# Shaping a minibinder for ribosomal protein S18-alanine N-acetyltransferase

The target is ribosomal protein S18-alanine N-acetyltransferase from a Solirubrobacterales bacterium, and the binder is a 94-residue miniprotein.

Target sequence: MPNSGSNETAETPKPDLPPADRSDGPPIRAITFADLPAVSALERRSFTSPWSPGMFVLEMSKAGSVSLAADEAGRITGYVVLTRFDLAWHLMNVAVAPEGRRRGLATRLIEAALARIPAGSPVTLEVRPSNVPAIALYESLGFRARGFRKGYYPDTGEDALVMWRGDPERAGVPAAVLGDPPPGKH

Starting design: NIVPVPELQELPEEFEALVNNPDSDPKDIIKLGRRIADNIVEKAAGGTDFEQDFKDFMEDILQEIKDAIKNGDQKGQLTVVLVLKVGTAVVAAQ

Predicted structure:
Amino acid sequence: MPNSGSNETAETPKPDLPPADRSDGPPIRAITFADLPAVSALERRSFTSPWSPGMFVLEMSKAGSVSLAADEAGRITGYVVLTRFDLAWHLMNVAVAPEGRRRGLATRLIEAALARIPAGSPVTLEVRPSNVPAIALYESLGFRARGFRKGYYPDTGEDALVMWRGDPERAGVPAAVLGDPPPGKH
Amino acid sequence: NIVPVPELQELPEEFEALVNNPDSDPKDIIKLGRRIADNIVEKAAGGTDFEQDFKDFMEDILQEIKDAIKNGDQKGQLTVVLVLKVGTAVVAAQ
């Protein structure tokens, strides 16, 4: 089935080509624990294997974590989680509600998260090769394909495409491989 | 950029003692956890969208408790204590 798998899956929004810092969009701020019911609801709508509440709490509690939400008048319309692993950062999770798609909200969330880490930090992610819109978004943000992880997505058996922004060797990691963090959402 | 953790003392001491004691009967942990979740949901009664999101969130927490017990994951059980405290804080913020 070309438009979805056997489980409901939300696509990462297609990137508009927006400016990096859009002050006229919804405010982007740190996730609070009070946000978690709304964040979890969006997570369940966005992914076939959603993070549990415990996963969000663990990631948000780490000193090496950047967890941001887009807050449109009290409504959470998107979020991003970026976590440090050793000398690199991992884009663990990003989701945007349908009403935030096609407005560059995913771009804004990721850029806001990247602005919160040291300049030049290497960043990696995993994404389904079939998720062409997400790959295009990540390429527009400076990520490039560098390898894959076999059978990473148990629901489809797809390999994960591993993408890096910056140089994996500056993090002391051979290209295409970083340790196995919790699965990302793309 | 650490997200503030809600005050941990808002759960009944009885529940925290059960979770922290490795000899506790898992059924007692689930039963008391469910009672706590039900009370939190009752206090949150109100707006339609928030109430449903909160109920779904609390059910996910309960599923995590069941899974942690099934897998013998005591650290997962302690994580769920923290997540239940988050549920209490969400009600308080309403």

The starting design meets the target mainly through binder helices 3 and 4. On helix 3, Phe57 rests against target Leu36, Pro37 and Pro53, while Asp56 and Asp60 form salt bridges with target Arg44. Helix 4 lays Thr79, Leu82, Val83, Val86 and Val90 along a largely nonpolar surface that includes target Phe33, Val57 and Leu58.

All structures and effects on binding here are computed, reflecting a structure prediction model's judgment of the interface rather than any measurement. Each trial alters the binder and is compared with the parent sequence, the best design up to that point.

## Trial 1: Ile2→Met, Val5→Met, Glu64→Thr

Problem: In the binder's opening loop, Ile2 has no lasting contact and Val5 grazes target Phe33. On helix 3, Glu64 hydrogen-bonds to target Ser52 and the Gly54 backbone. What do two methionines and a threonine do?

Solution: Predicted affinity is far lower, and no reliable pose emerges. Threonine may be too short to keep those hydrogen bonds, though the loop changes could also contribute.

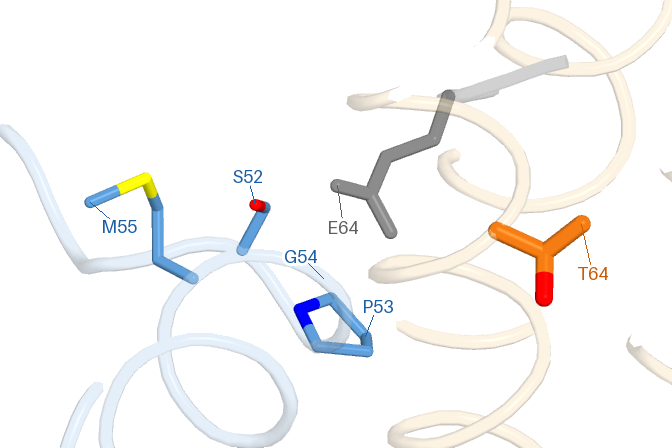
Glu64→Thr laid onto the parent's pose near target Ser52 and Gly54, with the old side chain gray, the new one orange and target residues blue. These views use one predicted model apiece and draw its polar contacts as dashes; the text counts only contacts that most of the models share.

## Trial 2: Asp56→Glu, Glu64→Tyr, Leu82→Pro

Problem: Asp56 pairs with target Arg44, Glu64 bonds to target Ser52 and Gly54, and Leu82 touches target Val57. How does the binder fare with all three replaced?

Solution: It has much lower predicted affinity and cannot be placed with confidence. Proline lacks a backbone amide hydrogen and may disrupt helix 4, but its effect is not isolated.

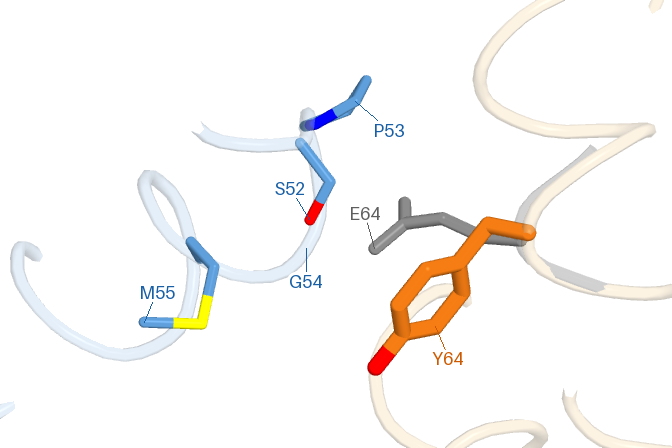
Glu64→Tyr laid onto the parent's pose beside target Ser52, Pro53 and Gly54.

## Trial 3: Phe57→Ile

Problem: The ring of Phe57 lies against target Leu36, Pro37 and Pro53. What happens with isoleucine, another hydrophobic residue?

Solution: Predicted affinity drops sharply, leaving no dependable pose. Hydrophobicity alone seems insufficient, as a smaller, branched side chain probably cannot match a flat ring against the prolines.

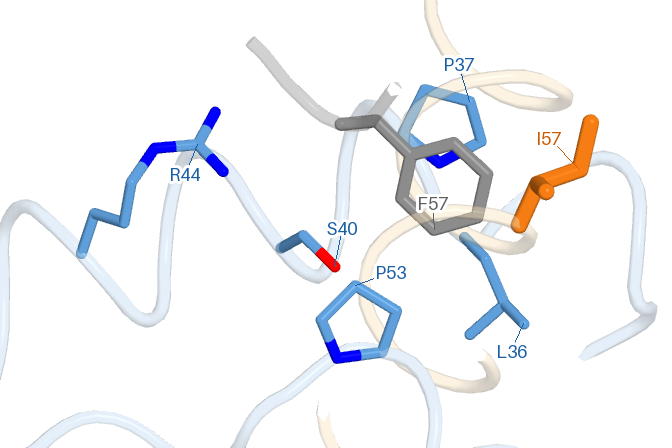
Phe57→Ile laid onto the parent's pose among target Leu36, Pro37 and Pro53.

## Trial 4: Phe54→Trp

Problem: Phe54, on helix 3, only brushes target Pro37. What does a larger aromatic group do here?

Solution: Predicted affinity is far higher, and this variant becomes the parent sequence. Trp54 reaches target Phe33, Ala34 and Pro37. The binder shifts, bringing Phe57 against target Ser40, while Asp53 leaves target Ala41 and Asp56 gives up its salt bridge to target Arg44. The broad indole likely buries enough nonpolar surface to outweigh those losses.

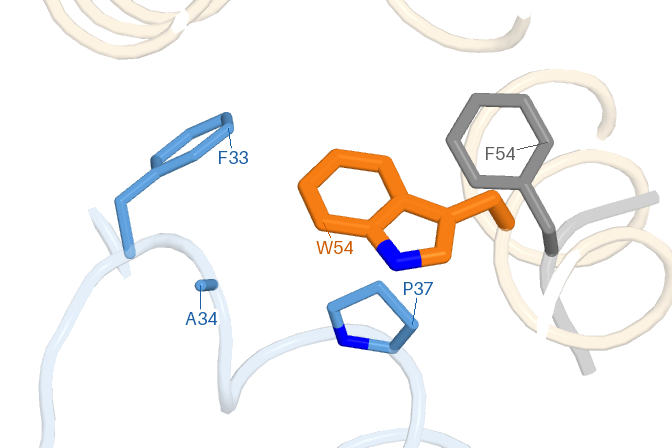
Phe54→Trp with target Phe33, Ala34 and Pro37.

## Trial 5: Asp60→Asn, Glu64→Arg, Val90→Leu

Problem: Asp60 pairs with target Arg44, Glu64 bonds to target Ser52 and Gly54, and Val90 now touches target Phe33. What follows from replacing both acids and enlarging the valine?

Solution: The result is far lower predicted affinity and an uncertain pose. Asparagine cannot form the salt bridge and arginine reverses a nearby charge, but crowding by leucine is also possible.

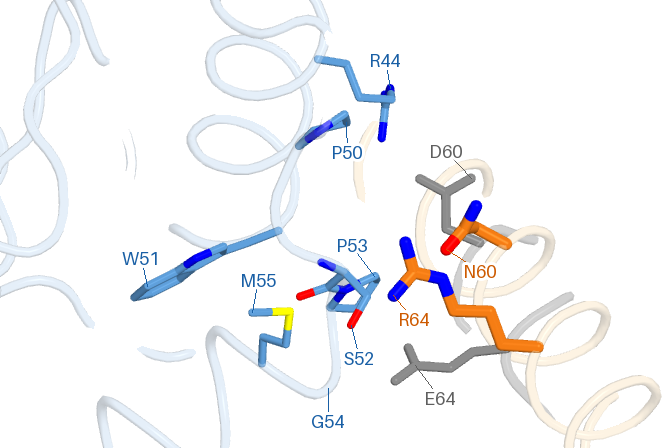
Glu64→Arg and Asp60→Asn laid onto the parent's pose near target Arg44, Ser52 and Gly54.

## Trial 6: Phe57→Tyr

Problem: Phe57 sits among target Leu36, Pro37, Ser40 and Pro53. How does adding a hydroxyl affect the design?

Solution: Predicted affinity is lower. Tyr57 keeps those neighbors and hydrogen-bonds to the target's Pro53 backbone, while target Leu58 trades contact with binder Thr79 for Leu82. The new bond may not repay the cost of stripping water from the hydroxyl.

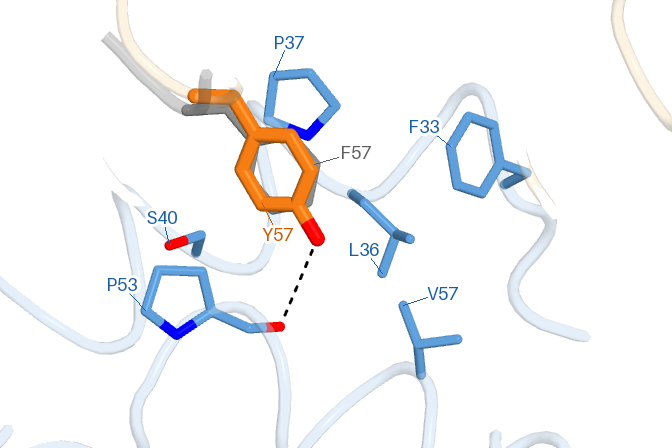
Phe57→Tyr with target Leu36, Pro37, Ser40 and Pro53.

## Trial 7: Phe57→Leu

Problem: With Phe57 still against target Leu36, Pro37, Ser40 and Pro53, how does leucine compare?

Solution: Leucine lowers predicted affinity. It retains the nonpolar neighbors but no longer reaches target Ser40, which suggests that it fills the site less completely.

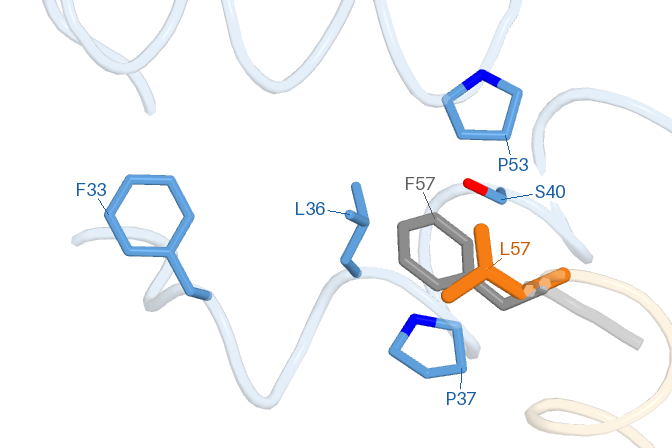
Phe57→Leu with target Leu36, Pro37, Ser40 and Pro53.

## Trial 8: Trp54→Ile, Phe57→Val, Val90→Tyr

Problem: Trp54 and Phe57 share target Pro37, and Val90 meets target Phe33. What if both helix 3 rings become aliphatic and helix 4 takes an aromatic residue?

Solution: Predicted affinity falls steeply, and the binder's placement is unresolved. Removing both rings around target Pro37 is a plausible cause, although Tyr90 may play a part.

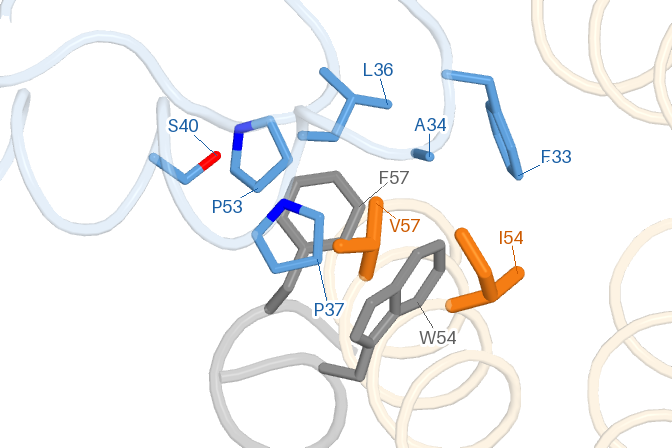
Phe57→Val and Trp54→Ile with target Phe33, Pro37 and Pro53.

## Trial 9: Trp54→Tyr, Asn71→Glu, Thr79→Ile

Problem: Trp54 covers target Phe33, Ala34 and Pro37, Asn71 on helix 3 has no stable partner, and Thr79 touches target Gly54 and Leu58. Where does this combination land?

Solution: It lands far below the parent sequence in predicted affinity, without a trustworthy pose. Tyrosine may give up the coverage that tryptophan supplies, but the three effects cannot be separated.

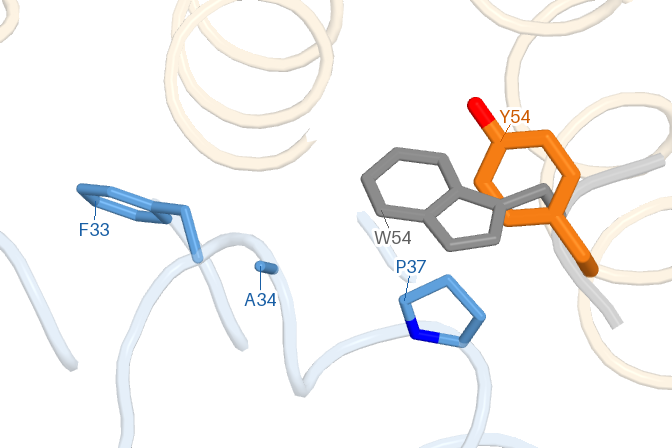
Trp54→Tyr with target Phe33, Ala34 and Pro37.

## Trial 10: Asp53→Asn, Phe57→Tyr, Val83→Asp

Problem: Asp53 and Phe57 both meet target Pro37, while Val83 lies against target Phe33 and Val57. What comes of changing them together?

Solution: Predicted affinity is much lower, with no convincing pose. Tyr57 is already unfavorable alone, and Asp83 probably adds the cost of burying a charge against nonpolar side chains.

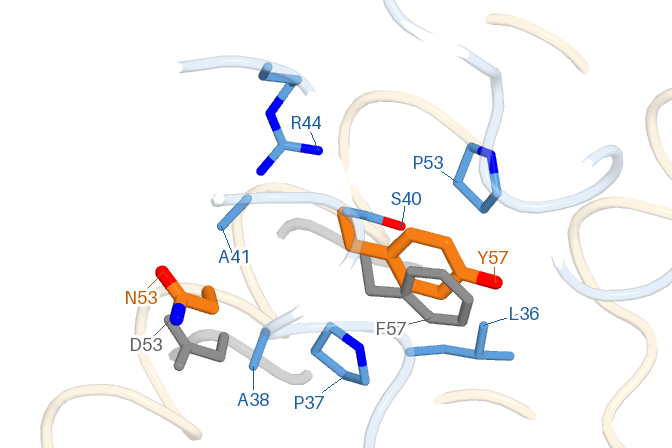
Phe57→Tyr and Asp53→Asn with target Pro37, Ala38, Ser40 and Pro53.

## Trial 11: Phe57→Ile

Problem: Phe57 contacts target Leu36, Pro37, Ser40 and Pro53. How does isoleucine fare now that the binder carries Trp54?

Solution: Once more, predicted affinity is far lower. This time Ile57 is modelled against the same neighbors as the ring, although Thr79 loses target Leu58. The contacts hardly explain so large a drop. Isoleucine branches next to the backbone, which may suit this helical site less than leucine's shape does.

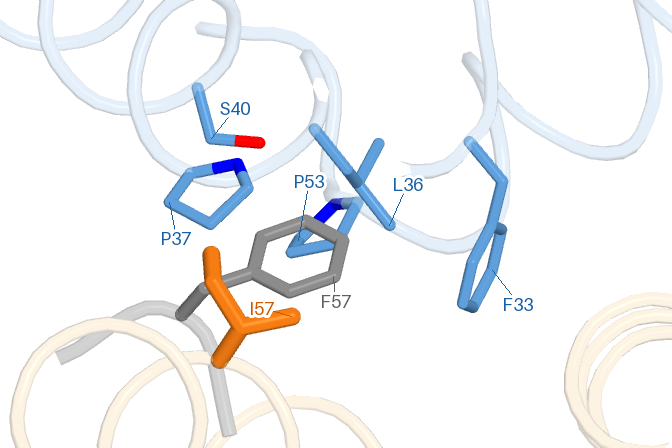
Phe57→Ile with target Leu36, Pro37, Ser40 and Pro53.

## Trial 12: Phe50→Lys, Phe57→Tyr, Ile65→Leu

Problem: Along helix 3, Phe50 skims target Gly74, Phe57 meets target Pro37 and Pro53, and Ile65 has no regular target contact. What do these changes do together?

Solution: Predicted affinity is higher, and all three enter the parent sequence. Tyr57 hydrogen-bonds to the target's Pro53 backbone, and Leu82 gains target Leu58 without Thr79 losing it. Lys50 and Leu65 add no contacts. Since tyrosine alone is unfavorable, the gain presumably depends on one or both of them, perhaps because lysine and leucine favor helices.

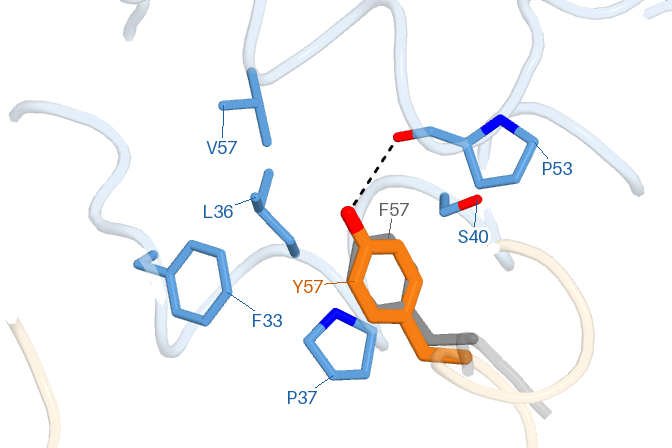
Phe57→Tyr with target Leu36, Pro37, Ser40 and Pro53.

## Trial 13: Ile40→Met

Problem: Ile40, on helix 2, makes glancing contact with target Phe33. What does a longer, more flexible side chain do?

Solution: Predicted affinity goes down, even though Met40 settles against target Phe33. That contact does not explain the result; methionine may fit the binder's own fold less well.

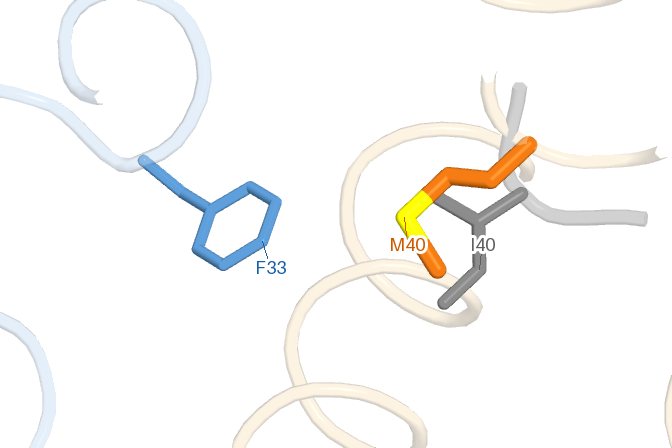
Ile40→Met beside target Phe33.

## Trial 14: Lys50→Asn, Val86→Tyr, Gly87→Val

Problem: Lys50 lightly meets target Gly74. On helix 4, Val86 rests on target Phe33 and Val57, and Gly87 grazes that same Phe33. How does this set compare?

Solution: Its predicted affinity is far lower. Tyr86 touches target Val57 and Ser61 but leaves Phe33, Val87 brushes target Leu36, and Asn50 has no steady partner. Thr79 loses target Gly54 and Leu82 loses target Val57, suggesting that the added bulk unseats helix 4.

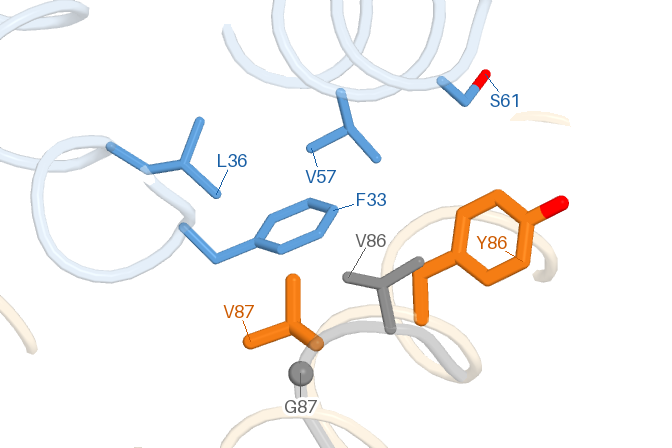
Val86→Tyr and Gly87→Val with target Phe33, Leu36, Val57 and Ser61.

## Trial 15: Asp53→Tyr, Tyr57→Val, Asp60→Glu

Problem: Asp53 just reaches target Pro37, Tyr57 lies against target Pro37 and Pro53, and Asp60 pairs with target Arg44. What if the ring moves one helical turn and the acid at 60 lengthens?

Solution: Predicted affinity is much lower, and no clear pose remains. Valine at 57 is a likely contributor, since it branches like isoleucine, though it is not tested alone.

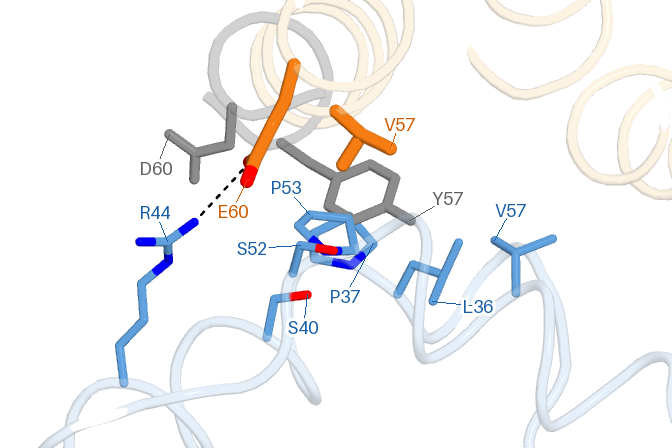
Tyr57→Val and Asp60→Glu with target Pro37, Arg44 and Pro53.

## Trial 16: Asp60→Leu, Ile61→Ala, Glu64→Asp

Problem: Asp60 forms a salt bridge with target Arg44, Ile61 touches target Pro53, and Glu64 bonds to target Ser52 and Gly54. What happens when the first turns nonpolar and the others shrink?

Solution: Predicted affinity rises, making this the parent sequence. Leu60 lies against target Arg44 and Pro53, Ala61 keeps that proline, and Asp64 only skims target Ser52 and Pro53. Lys50 gains a hydrogen bond to the target's Gly74 backbone, Asp53 settles on target Pro37, and Val83 reaches target Pro53. Meanwhile, Trp54 leaves target Phe33 and Tyr57 loses its hydrogen bond. Nonpolar packing around target Pro53 may outweigh the lost polar bonds, but no single change can take the credit.

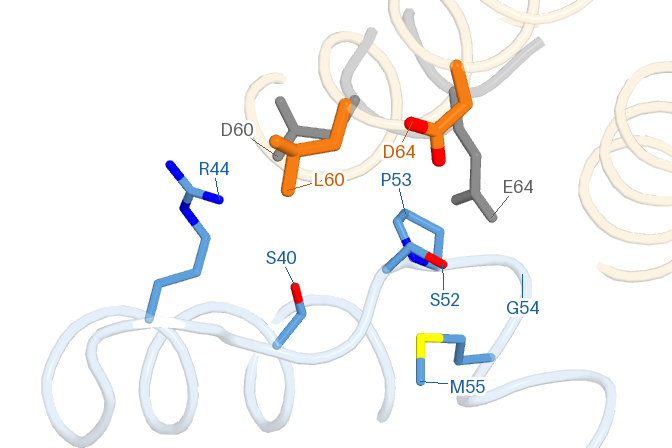
Asp60→Leu and Glu64→Asp with target Arg44, Ser52, Pro53 and Gly54.

## Trial 17: Tyr57→Trp

Problem: Tyr57 touches target Leu36, Pro37, Ser40 and Pro53. What does the largest aromatic side chain do here?

Solution: Predicted affinity is essentially unchanged, so the parent sequence keeps tyrosine. Trp57 additionally reaches target Phe56 and Val57, while Thr79 loses target Leu58. The gain and loss may cancel.

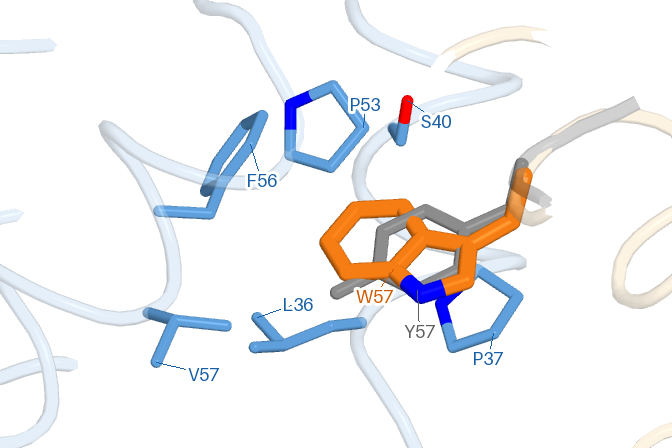
Tyr57→Trp with target Pro37, Pro53, Phe56 and Val57.

## Trial 18: Asp53→Trp, Tyr57→Met, Asp64→Trp

Problem: Asp53 contacts target Pro37 and Ala38, Tyr57 spans target Pro37 and Pro53, and Asp64 grazes target Ser52 and Pro53. How does methionine flanked by tryptophans fare?

Solution: Predicted affinity is far lower, and the binder cannot be reliably positioned. Loss of the central ring, crowding at its flanks, or both could be responsible.

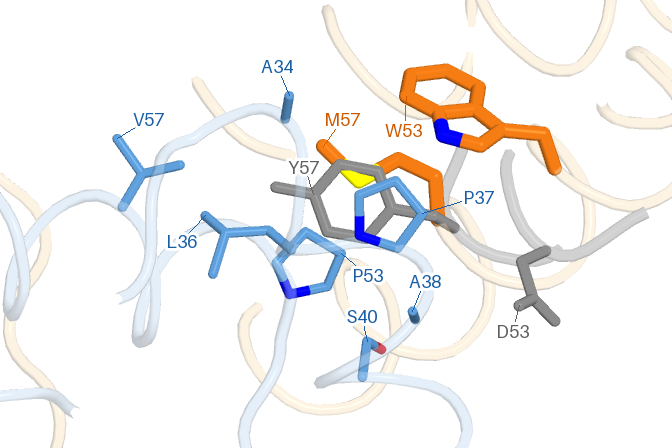
Asp53→Trp and Tyr57→Met laid onto the parent's pose near target Pro37, Ala38 and Pro53.

## The final design

The best design comes from trial 16 and has far higher predicted affinity than the start. It carries Phe50→Lys, Phe54→Trp, Phe57→Tyr, Asp60→Leu, Ile61→Ala, Glu64→Asp and Ile65→Leu, and its interface is modelled with confidence.

Final sequence: NIVPVPELQELPEEFEALVNNPDSDPKDIIKLGRRIADNIVEKAAGGTDKEQDWKDYMELALQDLKDAIKNGDQKGQLTVVLVLKVGTAVVAAQ

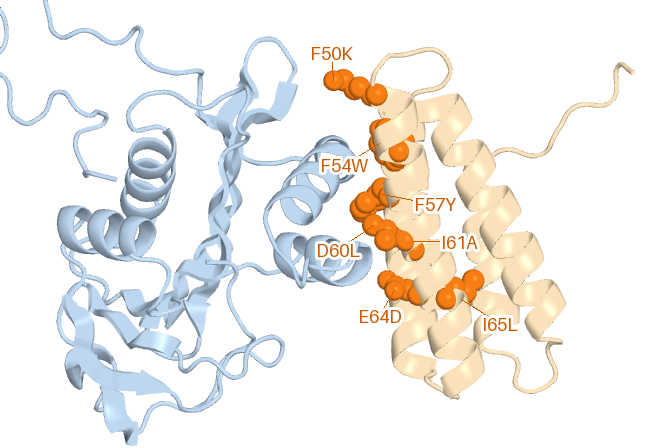
The final complex, with the target pale blue, the binder pale orange and side chains that differ from the start as orange spheres.

## What this target wants from a binder

The predictions favor two aromatic residues on helix 3, around target Pro37. Tryptophan at binder position 54 is the only change shown to raise predicted affinity by itself. At position 57, phenylalanine beats tyrosine in a direct comparison, and tryptophan matches tyrosine in a later background. Leucine is less favorable than phenylalanine, and isoleucine much less.

Near target Arg44 and Pro53, the predictions favor Leu60, Ala61 and Asp64 as a set, so the original salt bridges appear dispensable. Lys50 and Leu65 are likewise supported only as part of a group.

On helix 4, the favored design keeps modest, uncharged side chains at 79, 82, 83, 86 and 90, along target Phe33, Val57 and Leu58. Proline at 82, a charge at 83 and extra bulk at 86, 87 or 90 seem best avoided, although each appears only alongside other changes. An added contact or hydrogen bond does not by itself ensure higher predicted affinity.